# Reworking a Two-Helix Minibinder Against a Flavodoxin-Like Domain

The target is the flavodoxin-like domain-containing protein from *Lacticaseibacillus nasuensis*.

Target sequence: MTKIKIVYASLTGTNQHVANYLKEKLSAVGASVTASEMSQTAAASLADVDIAIVTSYTNDNELPEEALAFYEELQDLELPRLRFAVCGTGDTAYPQFCTAVDLFESAFLGTGALPAARSVKLDATAGKVDLAVLDPLIARLTIVITTPR

Starting binder sequence: QEESRAEEEREIAEDALAYRIFKFREYIESLDERAESSGDAEAIRAKKERAEEIFYEAVGEEPEWIKKLSQ

Computed backbone of the complex, before any changes:
């Protein structure tokens, strides 16, 4: 059974809602899914799962403060068997859109982990997100979950 | 129907491999850029070398069609 850990950083609940949506969908296709707040999650715990999913908002073109410890820990790990996906929210009114997504993607690549799906940048400019934007990511993860390695 | 499904699965696998190689090359380029502008160039190059070892152990040799895409 594929073990998935979703780690989220959420200011207004939007990224927590994204995490809960992903947990529901991926559990329905047979994965064992847990979700936890990034501020309460040791990056080393990702060595114990098959797939890691990070979803985070961007704060003023930077990582949120609550993401920093997890991000710094992640950069120092080697996770060669891990598959990952990154998503997160941003506001297109700012010069850089969803910088946290790019930073986490780079951090995962540096560990030797392989992407399981393309990253998804969620537009939260209107205060709400369209969760259907996650469907391609869910479809690719479903293939990974249902296909032997 | 089975032949069409097998073809679709092959295309999905090829797309996934291409994406992994593309993203990894972007990551390596970002390390090269950092090494040119950083006082820690030796540490960055060591990180690059280790990351390349891990990546190509997992992915294997790049297919010829992917090598053409890198041009």
């Amino acid at each position: 059974m594929t073990k998935i850990k979703i780690v989220y950083a959420s200011l207004t609940g939007t990224n927590q809602h994204v995490a809960n949506y992903l947990k529901e969908k991926l559990s329905a296709v047979g994965a064992s899914v847990t979700a936890s707040e990034m501020s309460q999650t040791a990056a080393a715990s990702l060595a114990d799962v098959d797939i890691a999913i990070v979803t985070s908002y961007t704060n003023d073109n930077e990582l949120p403060e609550e993401a920093l410890a997890f991000y710094e820990e992640l950069q120092d790990l080697e996770l060669p068997r891990l598959r990952f996906a990154v998503c997160g929210t941003g506001d297109t009114a700012y010069p850089q859109f969803c910088t946290a997504v790019d930073l986490f993607e780079s951090a995962f690549l540096g560990t030797g982990a392989l992407p399981a799906a393309r990253s998804v940048k969620l537009d939260a400019t209107a205060g709400k997100v369209d969760l259907a934007v996650l469907d391609p990511l869910i479809a690719r993860l479903t293939i990974v979950i249902t296909t032997p390695r | 129907q089975e032949e069409s499904r097998a073809e679709e699965e092959r295309e999905i696998a090829e797309d996934a491999l291409a994406y992994r190689i593309f993203k990894f090359r972007e990551y390596i380029e970002s390390l090269d850029e950092r090494a040119e502008s950083s006082g820690d160039a030796e540490a960055i190059r060591a990180k690059k070398e280790r990351a390349e070892e891990i990546f190509y152990e997992a992915v294997g040799e790049e297919p010829e069609w992917i090598k053409k895409l890198s041009q």

Structures and outcomes alike are computed: they are a model's predictions of binding, not measurements.

## 1. I12Y/K47S

The starting design is the first template. Its I12, on helix 1, packs against target residues R140 and I143. Its K47, on helix 2, packs against target G110 and hydrogen-bonds to that residue's backbone. The variant puts a larger, partly polar ring at position 12 and a short hydroxyl side chain at position 47.

The variant ranks far worse, and the template stands. The model no longer places the binder with confidence, so there are no new contacts to read. Serine probably cannot reach as far as lysine, but the two substitutions came together and either could be at fault.

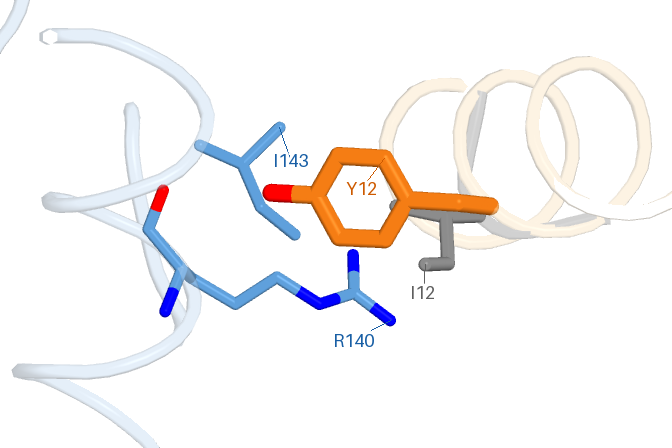
Close-up of I12Y near target residues R140 and I143, with the old side chain in gray, the new one in orange and the target's residues in blue; the variant is laid onto the earlier design's pose. In every panel, a dashed line is a polar contact in that particular model; the text follows the consensus of the predictions, so the two can differ.

## 2. Y27F/A58H

Binder Y27, on helix 1, packs on target L109 and G110. Binder A58, on helix 2, only grazes target L114. The first substitution removes a hydroxyl and keeps the ring; the second replaces a tiny side chain with a bulky, polar one.

Predicted affinity decreases sharply, and the template is kept. Confidence in the binding pose is lost here too. Histidine may be too large or too polar beside a leucine, though this pairing cannot separate its effect from that of Y27F.

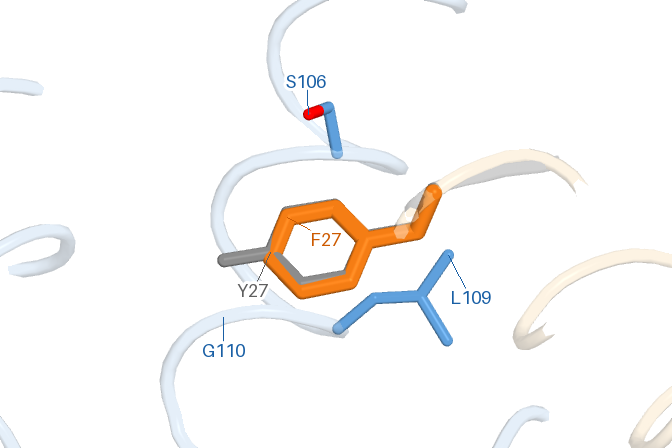
Close-up of Y27F near target residues S106, L109 and G110.

## 3. R10V/R20M

Binder R10 has no steady contact with the target. Binder R20, also on helix 1, packs on target L114 and P115 and hydrogen-bonds to the backbone of P115, but it also sits close to target R83, a like charge. Both substitutions replace arginine with an uncharged, hydrophobic residue.

The variant ranks about level with the template, which is retained. M20 still packs on L114 and P115 without the hydrogen bond, and V10 touches nothing steadily. Elsewhere, binder E9, A16 and Y19 gain contacts with target I143, R140 and A117, while D15 loses its salt bridge with target R140. Relief from the clash of charges at R83 may offset the lost hydrogen bond.

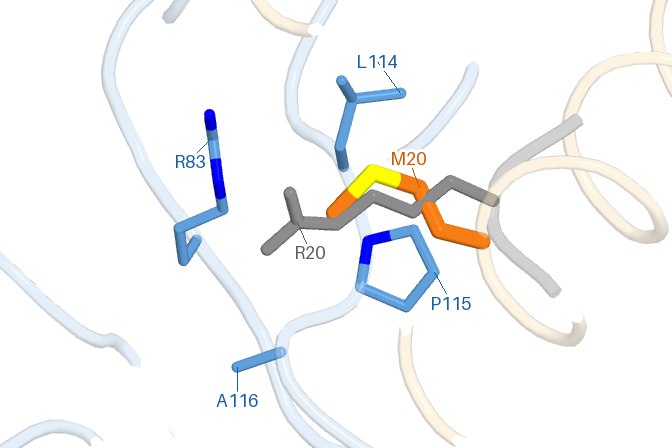
Close-up of R20M near target residues R83, L114, P115 and A116.

## 4. I12V/Y27F

Both positions return with the starting design still as template. Binder I12 packs on target R140 and I143, and binder Y27 on L109 and G110. Valine is slightly smaller than isoleucine; phenylalanine is tyrosine without its hydroxyl.

This variant ranks far worse, so the template does not change. The pose is again uncertain, leaving no contacts to compare. Valine offers less hydrophobic surface, which may matter, but Y27F has now appeared in two failing pairs and is an equally good suspect.

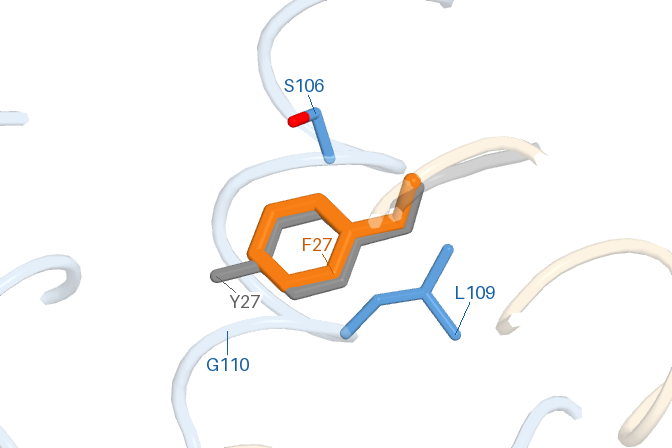
Close-up of Y27F near target residues S106, L109 and G110.

## 5. E29A/P63E

Neither residue has a steady contact with the target. E29 lies on helix 1 and P63 on helix 2. One substitution removes a negative charge, and the other adds one while replacing a proline.

Predicted affinity decreases by a large margin, and the template stays in place. The model loses its confident pose. The contacts offer no explanation, since neither original side chain was touching the target.

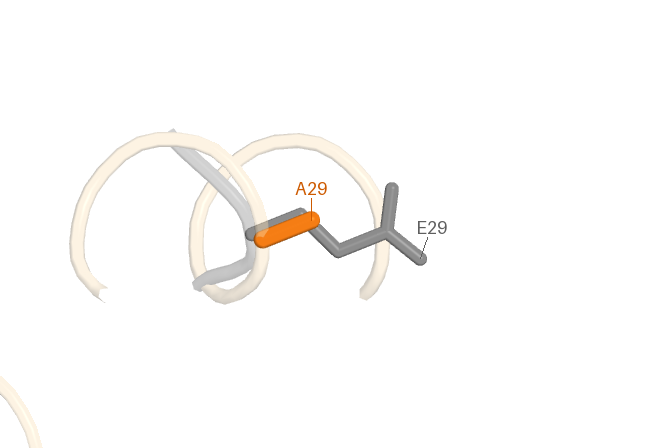
Close-up of E29A, with no target residue close enough to be drawn.

## 6. R50E/A58M

Binder R50, on helix 2, packs on target E78 and forms a salt bridge with it. Binder A58 brushes target L114. The variant reverses the charge at position 50 and puts a long hydrophobic side chain at position 58.

The variant ranks far worse, and the template is unchanged. No trustworthy pose remains. Glutamate facing target E78 would turn attraction into repulsion, a likely contributor, although A58M may share the blame.

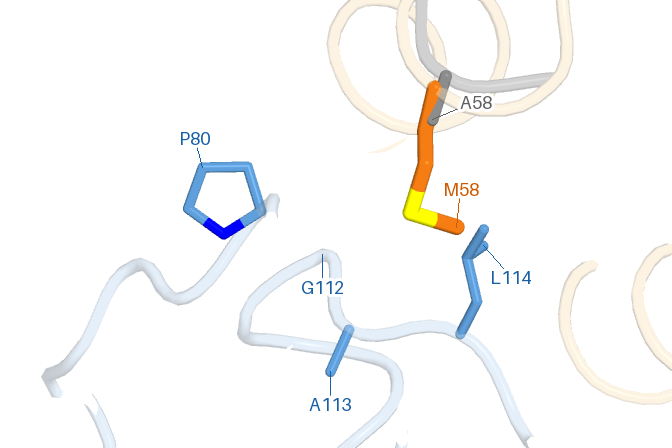
Close-up of A58M near target residues P80, G112, A113 and L114, with the variant laid onto the earlier design's pose.

## 7. D15T/Y19E

Binder D15 forms salt bridges with target R118 and R140. One turn along helix 1, binder Y19 hydrogen-bonds to target E105 and packs on P115 and R118. Threonine removes the charge at position 15, while glutamate replaces the ring at position 19 with a negative charge.

Predicted affinity drops steeply, and the template holds. The binding pose is no longer confident. Losing a charge that pairs with arginines and placing another near target E105 both look unfavorable, but their effects cannot be divided.

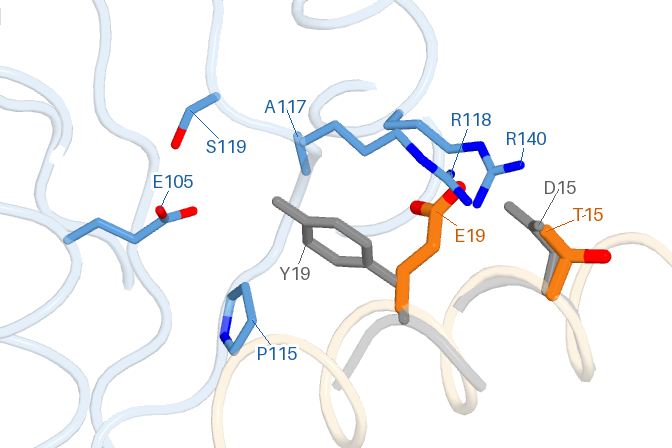
Close-up of D15T/Y19E near target residues E105, P115, A117, R118, S119 and R140, with the variant laid onto the earlier design's pose.

## 8. R20M/F24A

R20M returns with a new partner. Binder R20 packs on target L114 and P115, bonds to the P115 backbone and lies near the like charge of R83. Binder F24, one turn further along helix 1, has no steady target contact, and alanine makes it much smaller.

The variant ranks better and becomes the new template. M20 packs on target R83, L114 and P115, while A24 comes only marginally near L109 and L114. Binder E9, A16 and Y19 gain contacts with target I143, R140 and A117; D15 loses its bridge to R140, and R50 and I54 no longer pack on E78. R20M alongside R10V brought no gain, so F24A may help, perhaps by removing bulk, but it was never tried alone.

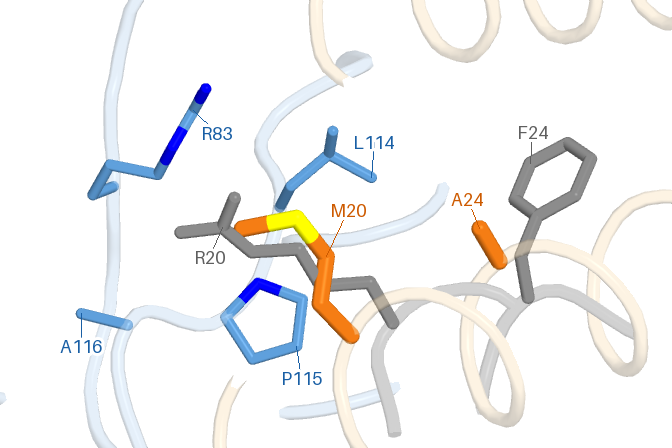
Close-up of R20M/F24A near target residues R83, L114, P115 and A116.

## 9. E9A/Y19M

In the new template, binder E9 packs on target I143. Binder Y19 hydrogen-bonds to target E105 and packs on P115, A117 and R118. Alanine shortens the first side chain; methionine keeps the second hydrophobic but removes its ring and hydroxyl.

The variant ranks far worse, leaving the template as it was. The model finds no dependable pose. Methionine cannot replace tyrosine's hydrogen bond to E105, a plausible cause, though E9A changed at the same time.

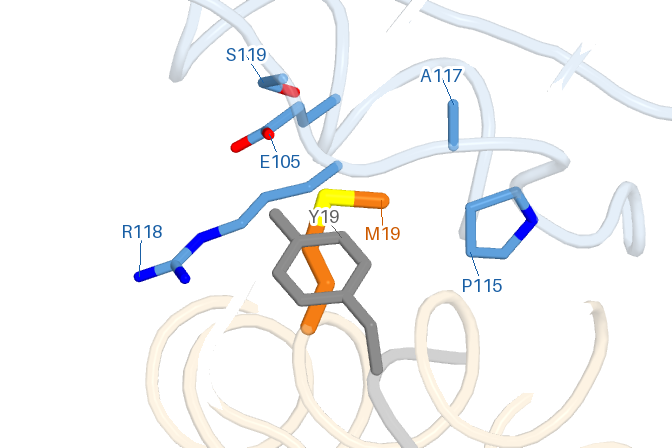
Close-up of Y19M near target residues E105, P115, A117, R118 and S119.

## 10. D15L/A16V

Binder D15 packs on target R118 and forms a salt bridge with it. Its neighbor A16 packs on target R140. Leucine replaces the charge with a hydrophobic side chain, and valine adds bulk next door.

Predicted affinity decreases greatly, and the template carries on. The pose becomes unreliable. Leucine cannot pair with an arginine's charge, which probably hurts, but the added bulk at position 16 remains a second possibility.

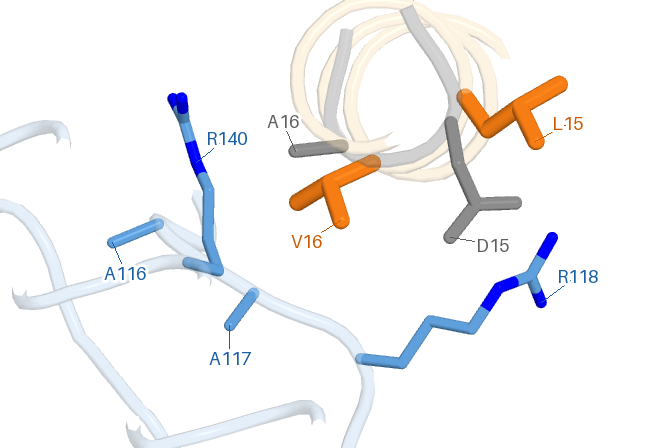
Close-up of D15L/A16V near target residues A116, A117, R118 and R140, with the variant laid onto the earlier design's pose.

## 11. A13S/F22E

Binder A13, on helix 1, lightly touches target R140. Binder F22, on the same helix, has no steady target contact. Serine adds a small hydroxyl; glutamate exchanges an aromatic ring for a charge.

The variant is nearly tied with the template, which is not replaced. S13 hydrogen-bonds to target R140, and E22 remains without a steady contact. Binder F55 now packs on target G112 and L114, and binder E62 forms a salt bridge with R83. The contacts do not show why these additions bring no predicted gain.

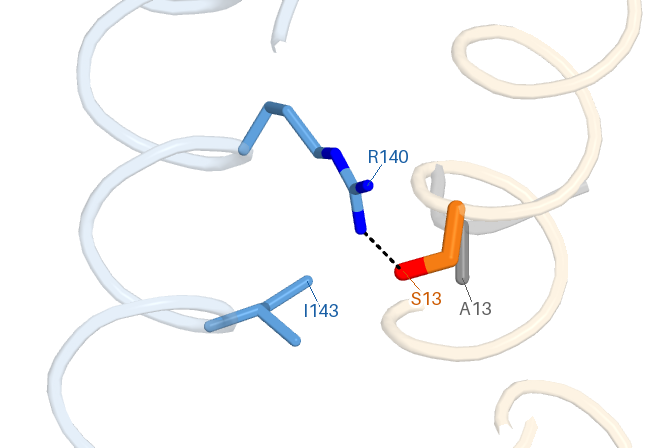
Close-up of A13S near target residues R140 and I143.

## 12. A13S/P63E

A13S comes back with a different partner. Binder A13 still just touches target R140, and binder P63, on helix 2, still lacks a steady contact. The pair adds a hydroxyl at one position and a negative charge in place of proline at the other.

The variant ranks far better and becomes the new template. S13 again hydrogen-bonds to target R140, while E63 touches nothing steadily. Binder F55 packs on target L109, G112 and L114, and M20 no longer packs on R83. A13S brought no gain beside F22E, so P63E may matter, perhaps indirectly, but neither substitution is isolated.

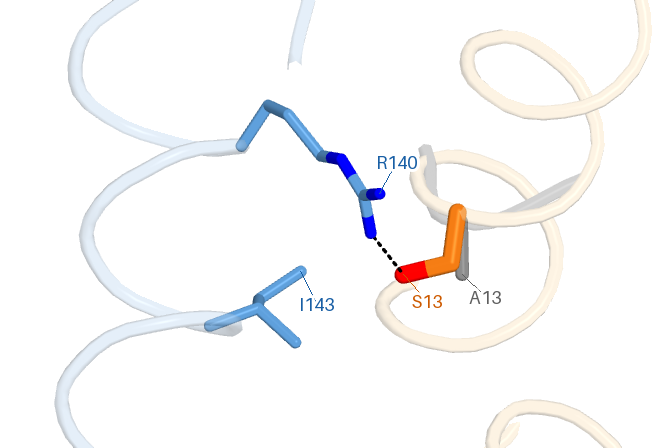
Close-up of A13S near target residues R140 and I143.

## 13. Y27H/I28L

Binder Y27 packs on target L109 and G110, while its neighbor I28 has no steady target contact. Histidine is a smaller, more polar ring than tyrosine; leucine is much like isoleucine.

Predicted affinity is essentially unchanged, and the template remains. H27 keeps its packing on L109 but not on G110, and L28 still makes no steady contact. Binder D15 and M20 gain packing on target R118 and R83, while F55 loses L109, G112 and L114. These gains may balance the losses.

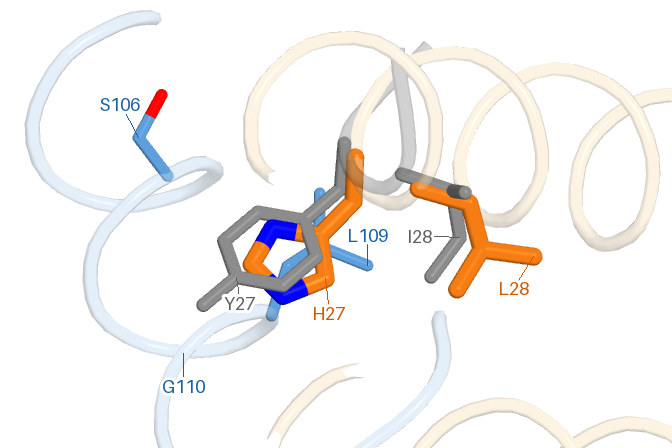
Close-up of Y27H/I28L near target residues S106, L109 and G110.

## 14. Y27H/W65F

Y27H is now paired with a change on helix 2. Binder Y27 packs on target L109 and G110. Binder W65 packs on target I143, V144, T147 and R149 and hydrogen-bonds to the backbone of P148. Phenylalanine keeps an aromatic ring but is smaller and cannot form that bond.

The variant ranks on a par with the template, which stays. H27 packs on L109, and F65 on I143, T147 and R149. I12, D15 and M20 of the binder gain packing on target A139, R118 and R83, while F55 again loses its three partners. Phenylalanine's remaining hydrophobic surface may be enough here.

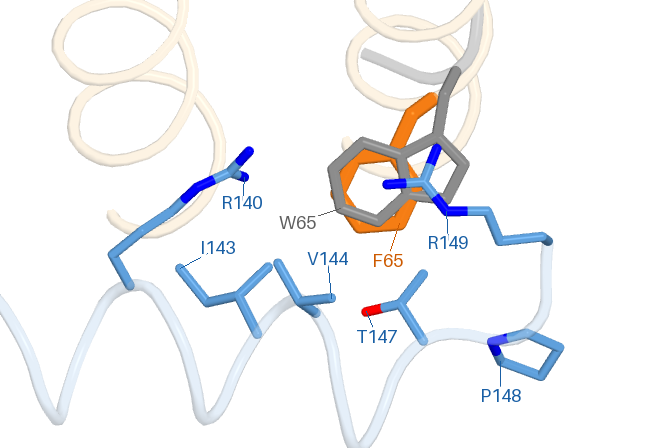
Close-up of W65F near target residues R140, I143, V144, T147, P148 and R149.

## 15. W65F/K68R

Binder W65 has the same broad contacts, including its bond to the P148 backbone. Binder K68, further along helix 2, has no steady target contact. Its substitution keeps the positive charge.

No meaningful change in predicted affinity follows, so the template persists. F65 packs on target I143, T147 and R149, but R68 sits near the like charge of R149. Binder E61 gains salt bridges with target R81 and R83, while E62 loses its bridge to R149 and F55 its packing on L109. The new charge pairs may compensate for what is lost.

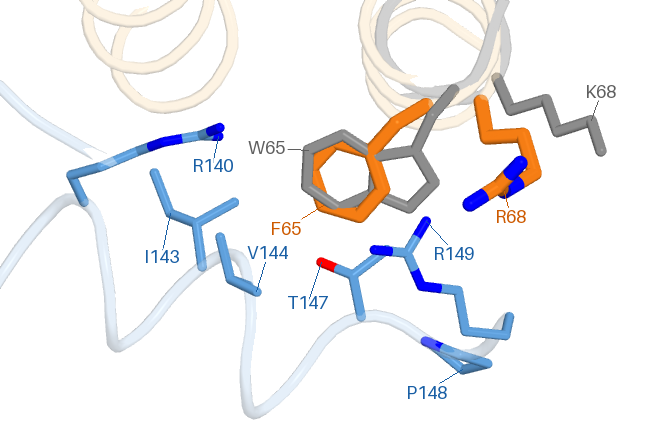
Close-up of W65F/K68R near target residues R140, I143, V144, T147, P148 and R149.

## 16. E9A/F22E

Binder E9 packs on target I143, and binder F22 has no steady target contact. The variant removes a charge at one position and introduces one at the other.

It ranks about the same, and the template is kept. A9 still packs on I143, E22 comes marginally close to target R118, and binder D15 gains packing on R118. Contact with a hydrophobic isoleucine probably does not need glutamate's charge.

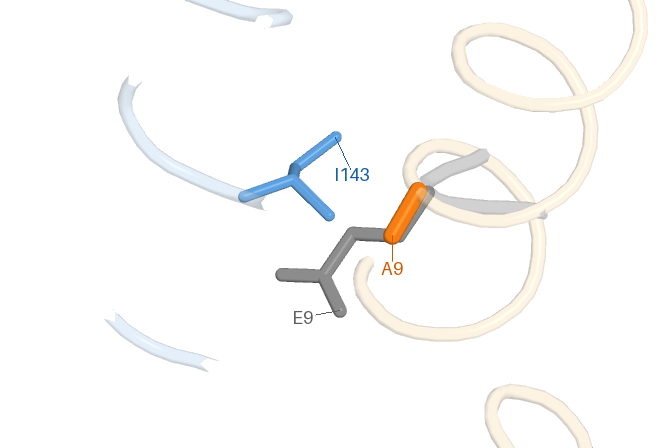
Close-up of E9A near target residue I143.

## 17. E62D/W65F

Binder E62, on helix 2, forms salt bridges with target R140 and R149. Binder W65 packs nearby on I143, V144, T147 and R149 and bonds to the P148 backbone. Aspartate keeps the charge on a shorter side chain; phenylalanine trims the ring system.

The variant ranks far worse, and the template survives. Neither D62 nor F65 has a steady target contact, and binder L69 loses its packing on T147. W65F held level with two other partners, so suspicion falls on E62D or on the combination; aspartate may be too short to reach the arginines.

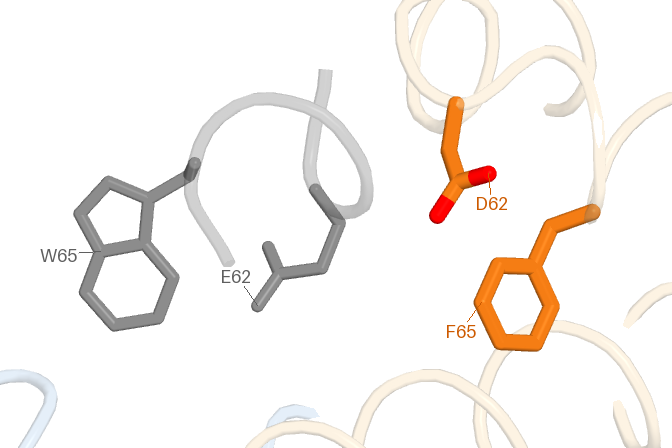
Close-up of E62D/W65F, with the old binder laid onto the new pose and no target residue close enough to be drawn.

## 18. E9A/F55L

Binder E9 packs on target I143. Binder F55, on helix 2, packs on target L109, G112 and L114. Leucine keeps position 55 hydrophobic but gives up the aromatic ring.

The variant ranks worse, and the template is not displaced. A9 retains I143, whereas L55 reaches only G112 and L114. Binder D15 gains packing on target R118, and A58 and V59 gain L114, but W65 loses I143. E9A was neutral beside F22E, so the smaller side chain at position 55 is the likelier cause.

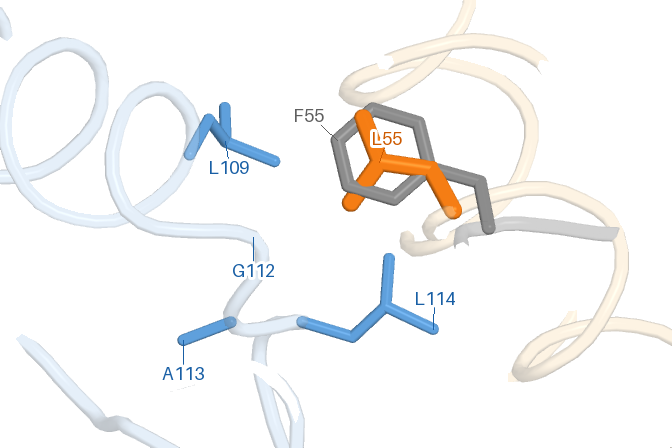
Close-up of F55L near target residues L109, G112, A113 and L114.

## 19. D15E/Y19W

Binder D15 forms a salt bridge with target R118. Binder Y19 hydrogen-bonds to target E105 and packs on P115, A117 and R118. Glutamate lengthens the acid, and tryptophan enlarges the aromatic ring system.

The variant ranks level with the template, which is not replaced. E15 keeps the salt bridge with R118. W19 packs on P115 and R118 and hydrogen-bonds to the backbone of A117, in place of the bond to E105. Preserving both negative charge and aromatic character probably explains the tolerance.

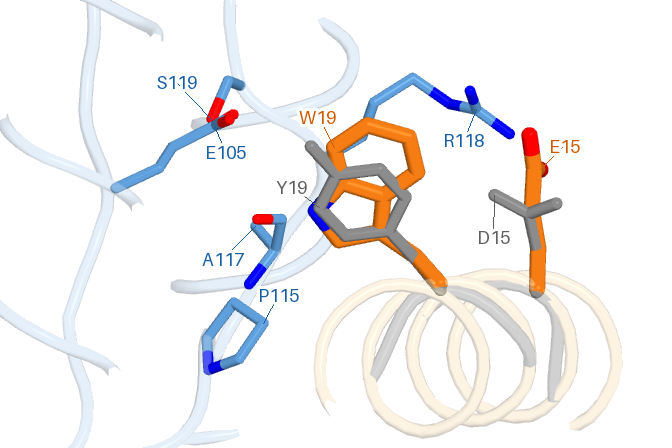
Close-up of D15E/Y19W near target residues E105, P115, A117, R118 and S119.

## The best design and what the target wants

The best-ranked design is the template set by A13S/P63E, which also carries R20M/F24A. It ranks far better than the starting design.

Final binder sequence: QEESRAEEEREISEDALAYMIFKAREYIESLDERAESSGDAEAIRAKKERAEEIFYEAVGEEEEWIKKLSQ

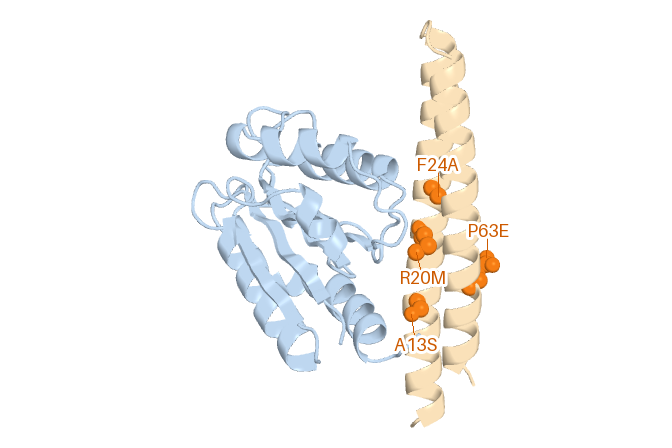
The whole final complex, with the target in pale blue, the binder in pale orange and the side chains that differ from the start as orange spheres.

On helix 1, the predictions favor an acid at position 15, facing target R118: glutamate is tolerated, while both variants without the charge fail, each with a partner change. Position 19 favors a large aromatic residue against target P115 and R118; tryptophan holds level, whereas methionine and glutamate appear only in failing pairs. Methionine at 20 suits the L114 and P115 surface beside positively charged R83, and serine at 13 can hydrogen-bond to R140, though each helped with only one of its two partners. Isoleucine at 12 is best left alone, since both replacements came in failing pairs.

Position 27 is a puzzle: histidine is tolerated twice, but phenylalanine appears in two failures, and the contacts do not say why.

On helix 2, the predictions favor phenylalanine at 55 against L109, G112 and L114, and glutamate at 62 for R140 and R149. Position 65 needs a broad hydrophobic side chain, and phenylalanine can often stand in for tryptophan. A positive charge at 50 suits target E78, and small alanine at 58 looks safer than histidine or methionine, with the doubt that paired changes leave.

What to avoid, then, is losing acids that face the target's arginines, placing negative charge near E78 or E105, and shrinking the aromatic contacts at 19 and 55. Residues without direct contacts also deserve care: F24A and P63E both belong to improving pairs, yet P63E also appears in a failing one.